# Side-chain replacements in a minibinder against a DUF2384 protein

The target is a DUF2384 domain-containing protein from Verrucomicrobiales, and the binder is an 85-residue, three-helix minibinder.

Target sequence: MNKVREGLSFDEFHAMQEIPGVTEEKMGALLGMSRATLHRRKNTGFLDRAESDRLVRYARVFRTVRDFHRNQETAARWLNSPEMAFNYENPLDYADTEIGAREVEALIWRIENGVPN

Starting design: MEEIERELLEKYRKRLDYYLDFYEEVKEEGKSDVTLDRVLSLASVVMEGDVLEKAKRKGLSEEEAFEILSKVDEKLEKIARERIQ

In silico complex, binder last:
């Protein structure tokens, strides 16, 4: 009965889901969940450690994009639209790897500082 | 404006402690890439919905809400870095 909780709560999952404005299934897939796993996590109320680590990894990207746009709808639209700098992939999907996530952040930094791509 | 900032800081300082506990546990185990910056970003993202709701109730613009969020973010970061010391 004294088992230590392994991960973050599903409340954090929902808060993160709001930034890109995607479905629970899509957000779960980004964290490596099957539909069955997502169902189980909703019932327990907690993510496992690996899912939590992935969630935290997205948090920096999402904060960066959110802070740049300063408009919830605009940030979500950008994350879900083809981006020329990423070979017309959506930034959200491009950020699926650590390297891709860093490139999304770098693009925002360059735009903010007036540096051409 | 100051009232919203104070309420958010009080609420999210406790939430930040929860995330910092998680960060320290996984770091002690040596098996995670979780960084302080990522934990602070999680707190900021989680806080966004609450800030937008509180600002809307006071008749503030979304831009004003993000200004409040930014100010609270800075204070939470200072608190977190002092705790980790």
């Amino acid at each position: 009965m004294n088992k230590v909780r392994e991960g973050l709560s599903f409340d954090e999952f929902h808060a993160m889901q709001e930034i890109p404005g995607v479905t629970e299934e899509k957000m779960g897939a980004l964290l490596g969940m099957s539909r069955a796993t997502l169902h189980r996590r909703k019932n327990t109320g907690f993510l496992d450690r690996a899912e939590s680590d992935r969630l935290v990894r997205y948090a920096r990207v999402f904060r960066t994009v959110r802070d740049f746009h300063r408009n919830q709808e605009t940030a979500a639209r950008w994350l879900n639209s083809p981006e020329m700098a990423f070979n017309y992939e959506n930034p959200l999907d491009y950020a699926d790897t650590e390297i891709g996530a860093r490139e999304v952040e770098a693009l925002i930094w360059r735009i903010e500082n007036g540096v051409p791509n | 404006m100051e009232e919203i900032e104070r309420e958010l800081l009080e609420k999210y300082r406790k939430r930040l402690d929860y995330y910092l506990d998680f960060y320290e546990e996984v770091k002690e185990e040596g098996k995670s890439d979780v960084t302080l910056d990522r934990v602070l970003s999680l707190a900021s993202v989680v806080m966004e919905g609450d800030v937008l709701e509180k600002a809307k109730r006071k008749g503030l613009s979304e831009e004003e809400a993000f200004e409040i969020l930014s100010k609270v973010d800075e204070k939470l970061e200072k608190i977190a870095r002092e705790r980790i010391q």

The structures and binding outcomes here are all computed, with no experimental measurements behind them.

Binder helix 1 runs past target G7, L8, E12 and R49. Helix 2 lies across a largely nonpolar target patch that includes A15, M16, I19, V56 and A59, while helix 3 reaches target R63, R66 and R70. Each mutant is made from, and compared with, the best design so far, called the incumbent. Replacements always refer to the binder.

## L52→F

What happens when L52, on helix 2, becomes phenylalanine?

Result: L52→F comes out far ahead in the prediction and becomes the incumbent. Both side chains only graze target Q72, so local contacts do not explain the gain. Elsewhere, binder Y18 now rests on target L8 and S9 and hydrogen-bonds to the S9 backbone, while binder E62 stops packing against target N71. The benefit may come from a shift in how the binder sits.

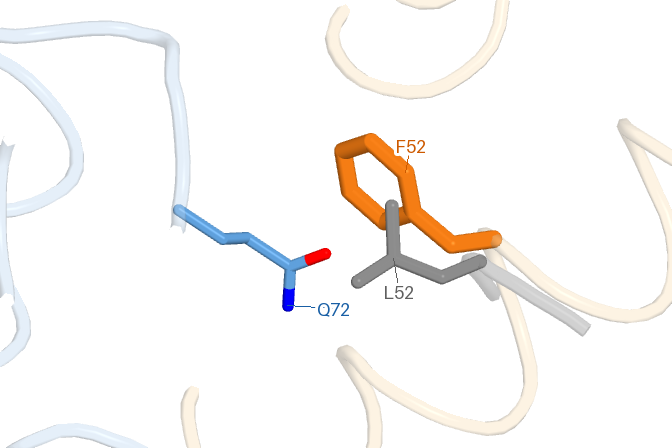
L52→F beside target Q72, with the old side chain gray, the new one orange and target residues blue. Here and below, any dashes link polar atoms that lie close in one sampled model; the text follows the consensus of the predictions, so the two can differ.

## E25→H/E29→R/F66→A

How does the binder fare with two replacements on helix 1 and one on helix 3?

Result: The mutant is predicted to be strongly deleterious, with no reliable placement on the target. In the incumbent, E25 touches target K3, E29 forms a salt bridge with target R49, and F66 lies against target R66 and R70. Arginine at 29 could repel R49 and alanine removes a broad ring, but this mutant cannot separate the effects.

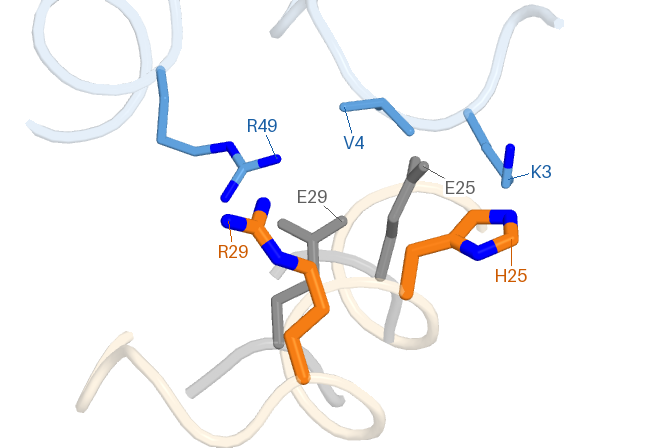
E29→R and E25→H, overlaid on the incumbent's pose, with target K3, V4 and R49.

## F22→L

What does leucine do in place of F22 on helix 1?

Result: F22→L falls far behind in the prediction, and its binding mode is uncertain. The phenylalanine spans target L8, R49 and S52. Leucine is also hydrophobic, so the ring's reach and flat shape probably matter here.

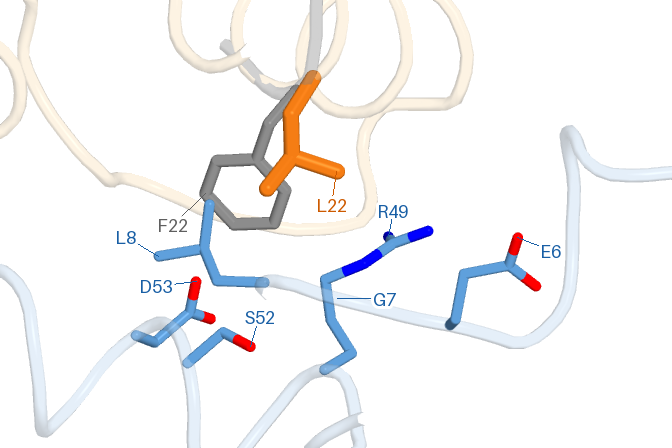
F22→L, overlaid on the incumbent's pose, among target G7, L8, R49 and S52.

## V45→S

What follows from serine at position 45, on helix 2?

Result: The replacement is predicted to be highly deleterious, leaving no dependable model of the complex. V45 nestles against target M16, I19 and R63. Serine likely underfills this space and puts a hydroxyl in greasy surroundings.

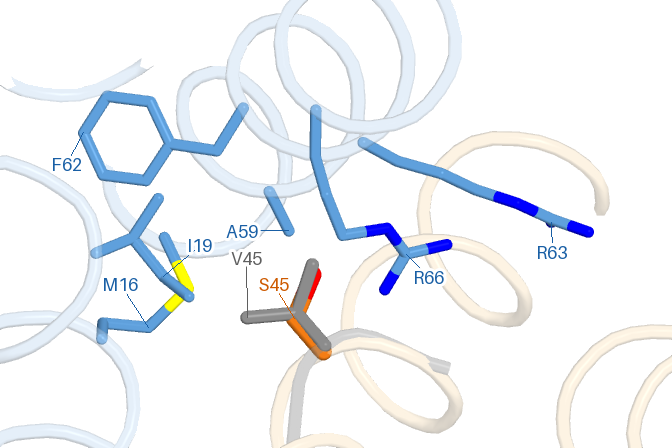
V45→S, overlaid on the incumbent's pose, with target M16, I19 and R63.

## E25→Q/T35→N/F66→R

How do amides on helix 1 and the following loop combine with arginine on helix 3?

Result: This mutant comes out far behind in the prediction and cannot be placed with confidence. E25 touches target K3 in the incumbent, and T35 has no lasting partner. F66→R is a plausible culprit, though not isolated, since it brings a positive charge to where the ring meets target R66 and R70.

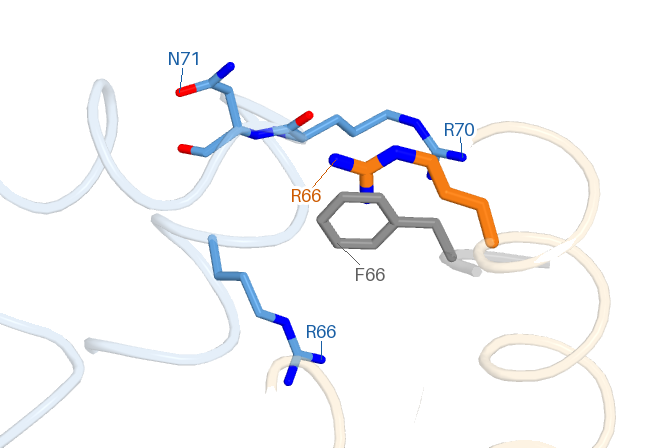
F66→R, overlaid on the incumbent's pose, with target R66, R70 and N71.

## V26→A/L42→T

What if V26 on helix 1 and L42 on helix 2 both shrink?

Result: The pair is predicted to be severely deleterious, and no convincing pose emerges. V26 leans on target R49, while L42 sits among target E12, M16, L55 and A59. Both replacements remove nonpolar surface, and either could account for the loss.

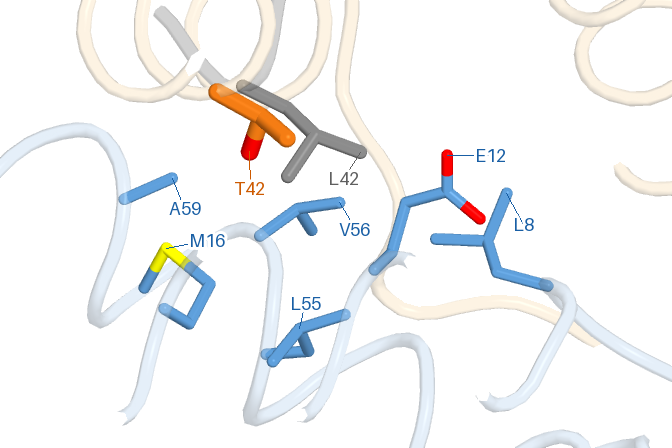
L42→T, overlaid on the incumbent's pose, among target E12, M16, L55 and A59.

## R15→A/E25→D

What is the effect of shortening two charged side chains on helix 1?

Result: The prediction puts this mutant far behind, without a trustworthy pose. Alanine cannot keep the salt bridge from R15 to target E12, and aspartate has less reach than E25 toward target K3. Losing the bridge is a reasonable explanation, but it is not tested separately.

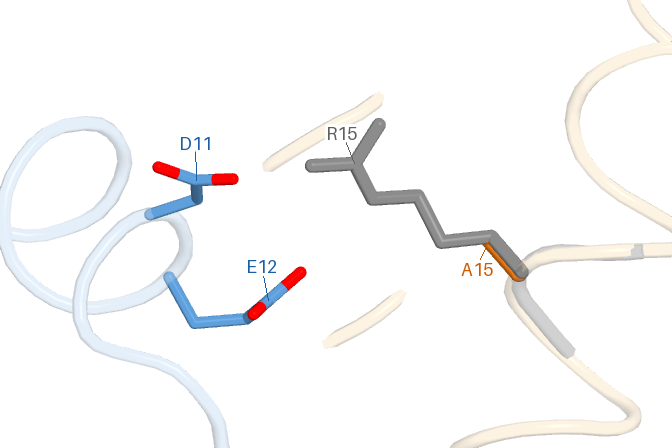
R15→A, overlaid on the incumbent's pose, near target D11 and E12.

## F22→L/L40→R

How does leucine at 22 behave alongside arginine at 40, on helix 2?

Result: Together they are predicted to be strongly deleterious, and the binder's position is unresolved. L40 only brushes target R63. Removing the F22 ring from target L8, R49 and S52 already costs heavily by itself, so all this shows is that arginine at 40 offers no rescue.

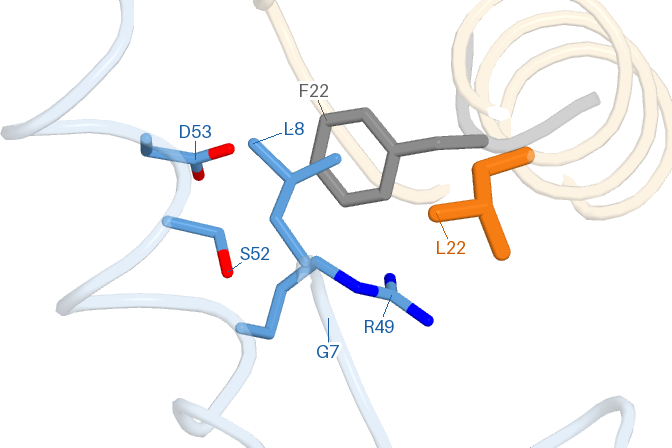
F22→L, overlaid on the incumbent's pose, with target L8, R49 and S52.

## L40→W

What does tryptophan alone do at position 40?

Result: L40→W lands far behind in the prediction, with no credible pose. The leucine's faint contact with target R63 does not explain this. The bulky ring may crowd the interface or disturb the binder's own helix packing.

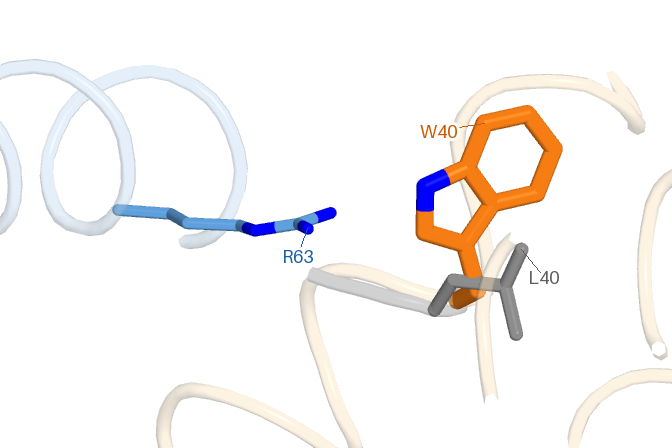
L40→W beside target R63.

## F22→L/F66→E

What happens when one phenylalanine becomes leucine and another glutamate?

Result: A strongly deleterious effect is predicted, and the complex is poorly defined. Glutamate could in principle pair with target R66 or R70, where F66 rests, but it does not make up for losing the F22 ring. Its own effect remains unknown.

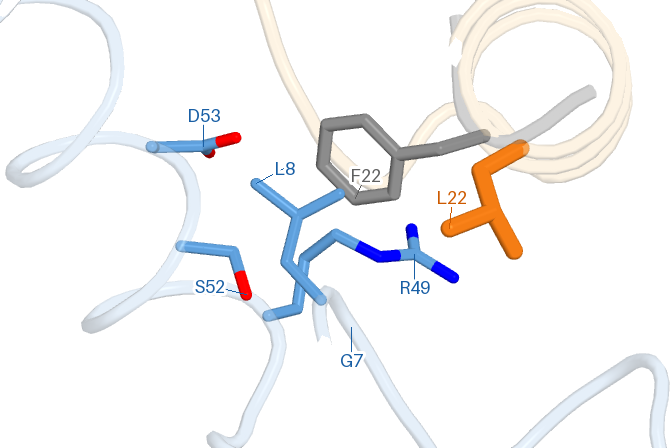
F22→L, overlaid on the incumbent's pose, with target G7, L8, R49 and S52.

## F66→A

What does alanine at 66 do by itself?

Result: F66→A comes out far behind in the prediction and lacks a reliable pose. A methyl group probably cannot replace the broad face that phenylalanine offers target R66 and R70. This replacement would be enough to explain the outcome of E25→H/E29→R/F66→A.

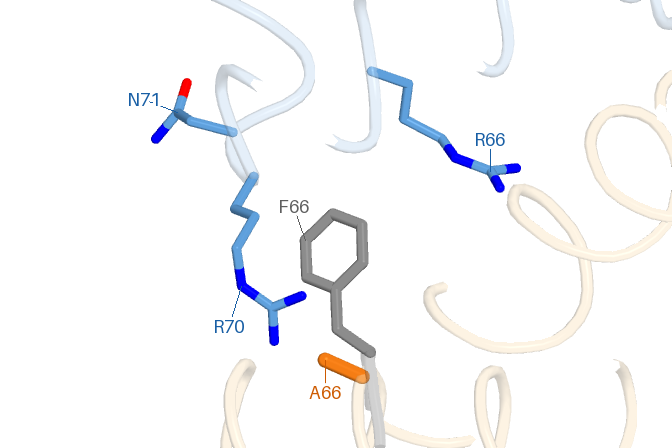
F66→A, overlaid on the incumbent's pose, with target R66, R70 and N71.

## R38→E/F52→Y

How does helix 2 respond to a charge reversal and an added hydroxyl?

Result: The pair is predicted to be beneficial and becomes the incumbent. R38 lies against target V56, R57 and R60 and forms a salt bridge with target E98. Glutamate keeps the V56 and R60 contacts and bridges to R60 instead, although it sits near the like charge of E98. Y52 has no persistent target contact, where F52 grazes Q72.

Elsewhere, binder D33 is no longer close to target E98, and binder S41 and L42 lose contact with target R60 and E12, respectively. An acid may suit this arginine-rich stretch, but neither replacement can be credited alone.

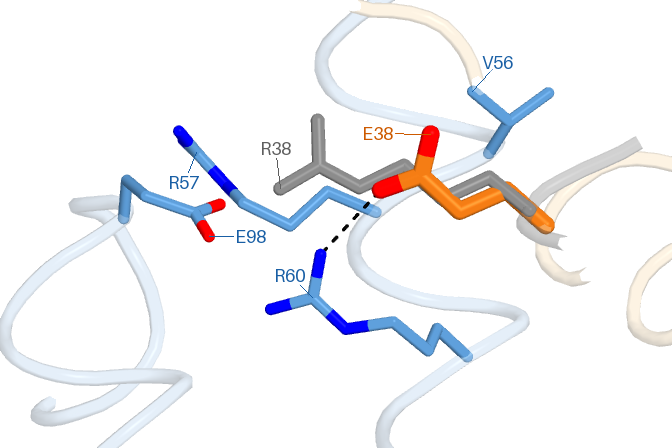
R38→E with target V56, R57, R60 and E98.

## E25→H/E48→Q/D73→S

What comes of replacing one acidic residue on each helix?

Result: The mutant comes out ahead in the prediction and takes over as incumbent. E25 has no stable partner in the preceding design, whereas H25 packs against target R5 and hydrogen-bonds to its backbone. Q48 trades a salt bridge with target R66 for hydrogen bonds to target R66 and Q72. S73 gives up the bridge to target R63 and hardly reaches it.

Binder S44 also gains a backbone hydrogen bond with target R66, while binder E29 and E62 come near the like charges of target E6 and E73. The new hydrogen bonds may outweigh the lost ion pairs, though individual contributions are unknown.

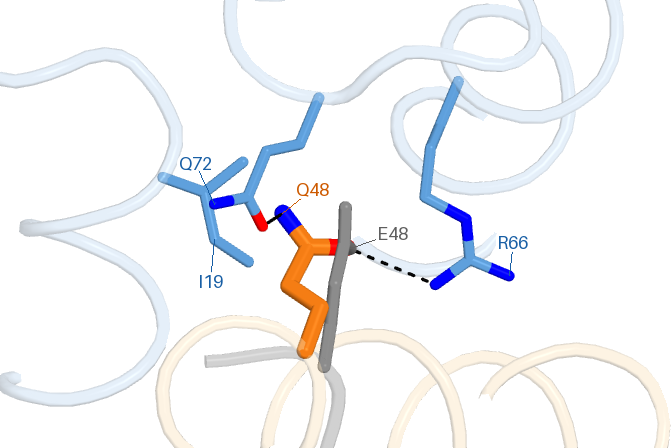
E48→Q with target I19, R66 and Q72.

## Y18→V/V34→H/E38→L

How do replacements on helix 1, the following loop and helix 2 work together?

Result: The combination is predicted to be deleterious, so the incumbent stays. Valine loses Y18's packing on target V4, L8 and S9 and its hydrogen bond to the S9 backbone. V34 rests on target D53 and V56, whereas histidine only skims target R60. L38 still touches target V56 and R60, and avoids the like-charge pairing with target E98, but forms no salt bridge. Nearby packing also shifts, with binder L42 leaving target M16 and L55 for L8. Any of these losses could contribute.

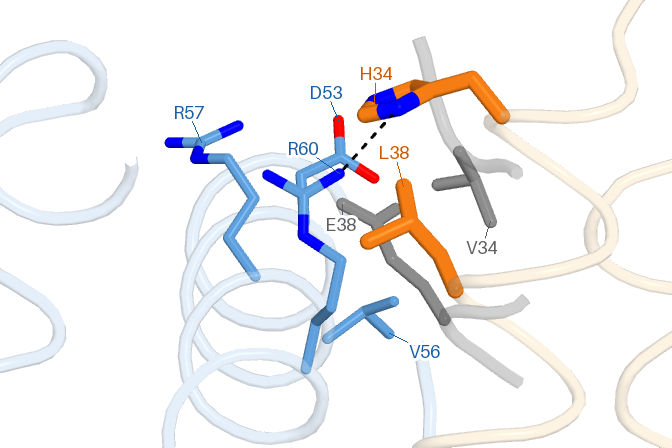
E38→L and V34→H with target D53, V56, R57 and R60.

## H25→E/L40→I/Y52→E

What if position 25 returns to glutamate while 40 becomes isoleucine and 52 glutamate?

Result: The set is predicted to be neutral and is not carried forward. E25 loses histidine's hold on target R5 and just grazes target V4. I40, like leucine, scarcely meets target R63. E52 keeps the packing on target Q72 that Y52 has in this incumbent and adds a hydrogen bond. Binder F22 gains packing on target R49, as do binder Q48 and F66 on target R66, so gains and losses may cancel.

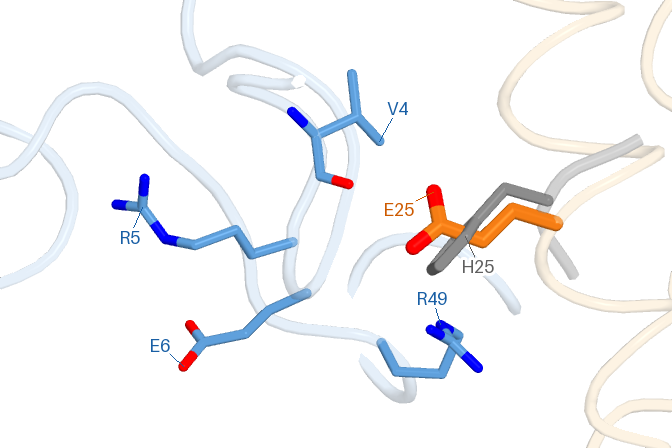
H25→E with target V4, R5, E6 and R49.

## F66→Y

What does a hydroxyl on the ring at 66 do?

Result: F66→Y comes out about level in the prediction, and phenylalanine stays. Tyrosine preserves the ring's current packing on target D67 and R70 and adds a hydrogen bond to D67, while binder Q48 gains contact with target I19. The ring seems to be what counts, perhaps because the new bond merely replaces one to water.

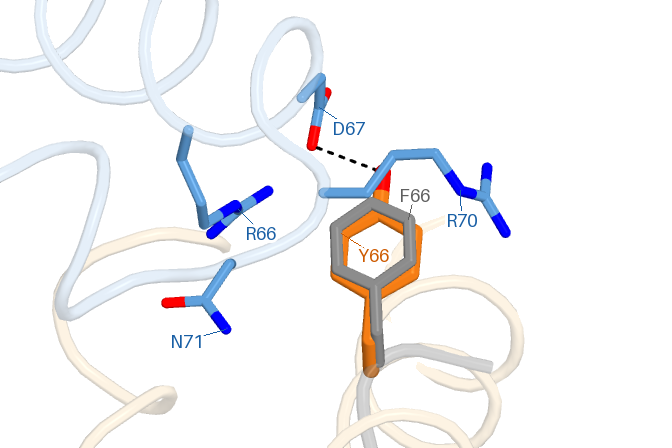
F66→Y with target R66, D67, R70 and N71.

## The final design

The best design carries E25→H/R38→E/E48→Q/L52→Y/D73→S. It comes out far ahead of the start in the prediction, with a confidently modelled interface.

Final sequence: MEEIERELLEKYRKRLDYYLDFYEHVKEEGKSDVTLDEVLSLASVVMQGDVYEKAKRKGLSEEEAFEILSKVSEKLEKIARERIQ

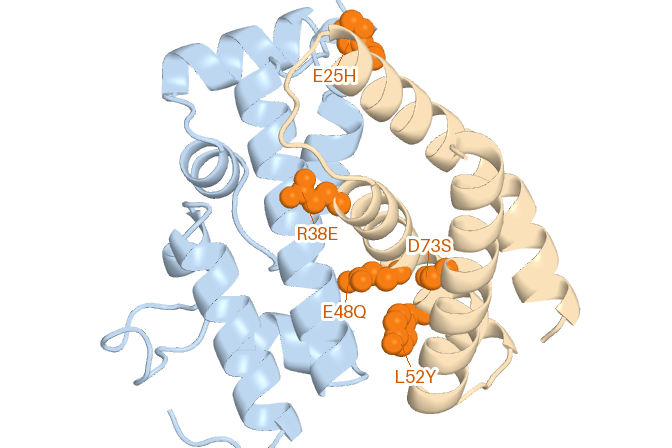
The whole final complex, with the target pale blue, the binder pale orange and side chains that differ from the start as orange spheres.

## What this target wants from a binder

The predictions favor an aromatic ring at binder position 22 against target G7, L8 and S52, a nonpolar valine at 45 against target I19, A59 and F62, and phenylalanine or tyrosine at 66 beside target R70. Single replacements support these most directly. Combined replacements suggest, less firmly, keeping L42 on target M16 and L55, Y18 on target L8 and S9, V26 and V34 packed, and R15 and E29 paired with target E12 and R49.

Around this core, the predictions favor the combination of E38 facing target R60, H25 at the target R5 backbone, Q48 between target R66 and Q72, and S73. At 52, phenylalanine is much preferred to leucine, yet tyrosine and glutamate both fit within combinations, so a ring does not appear essential.

The predictions argue against leucine at 22, serine at 45, alanine at 66 and tryptophan at 40, a position that is sensitive even though it makes almost no contact with the target.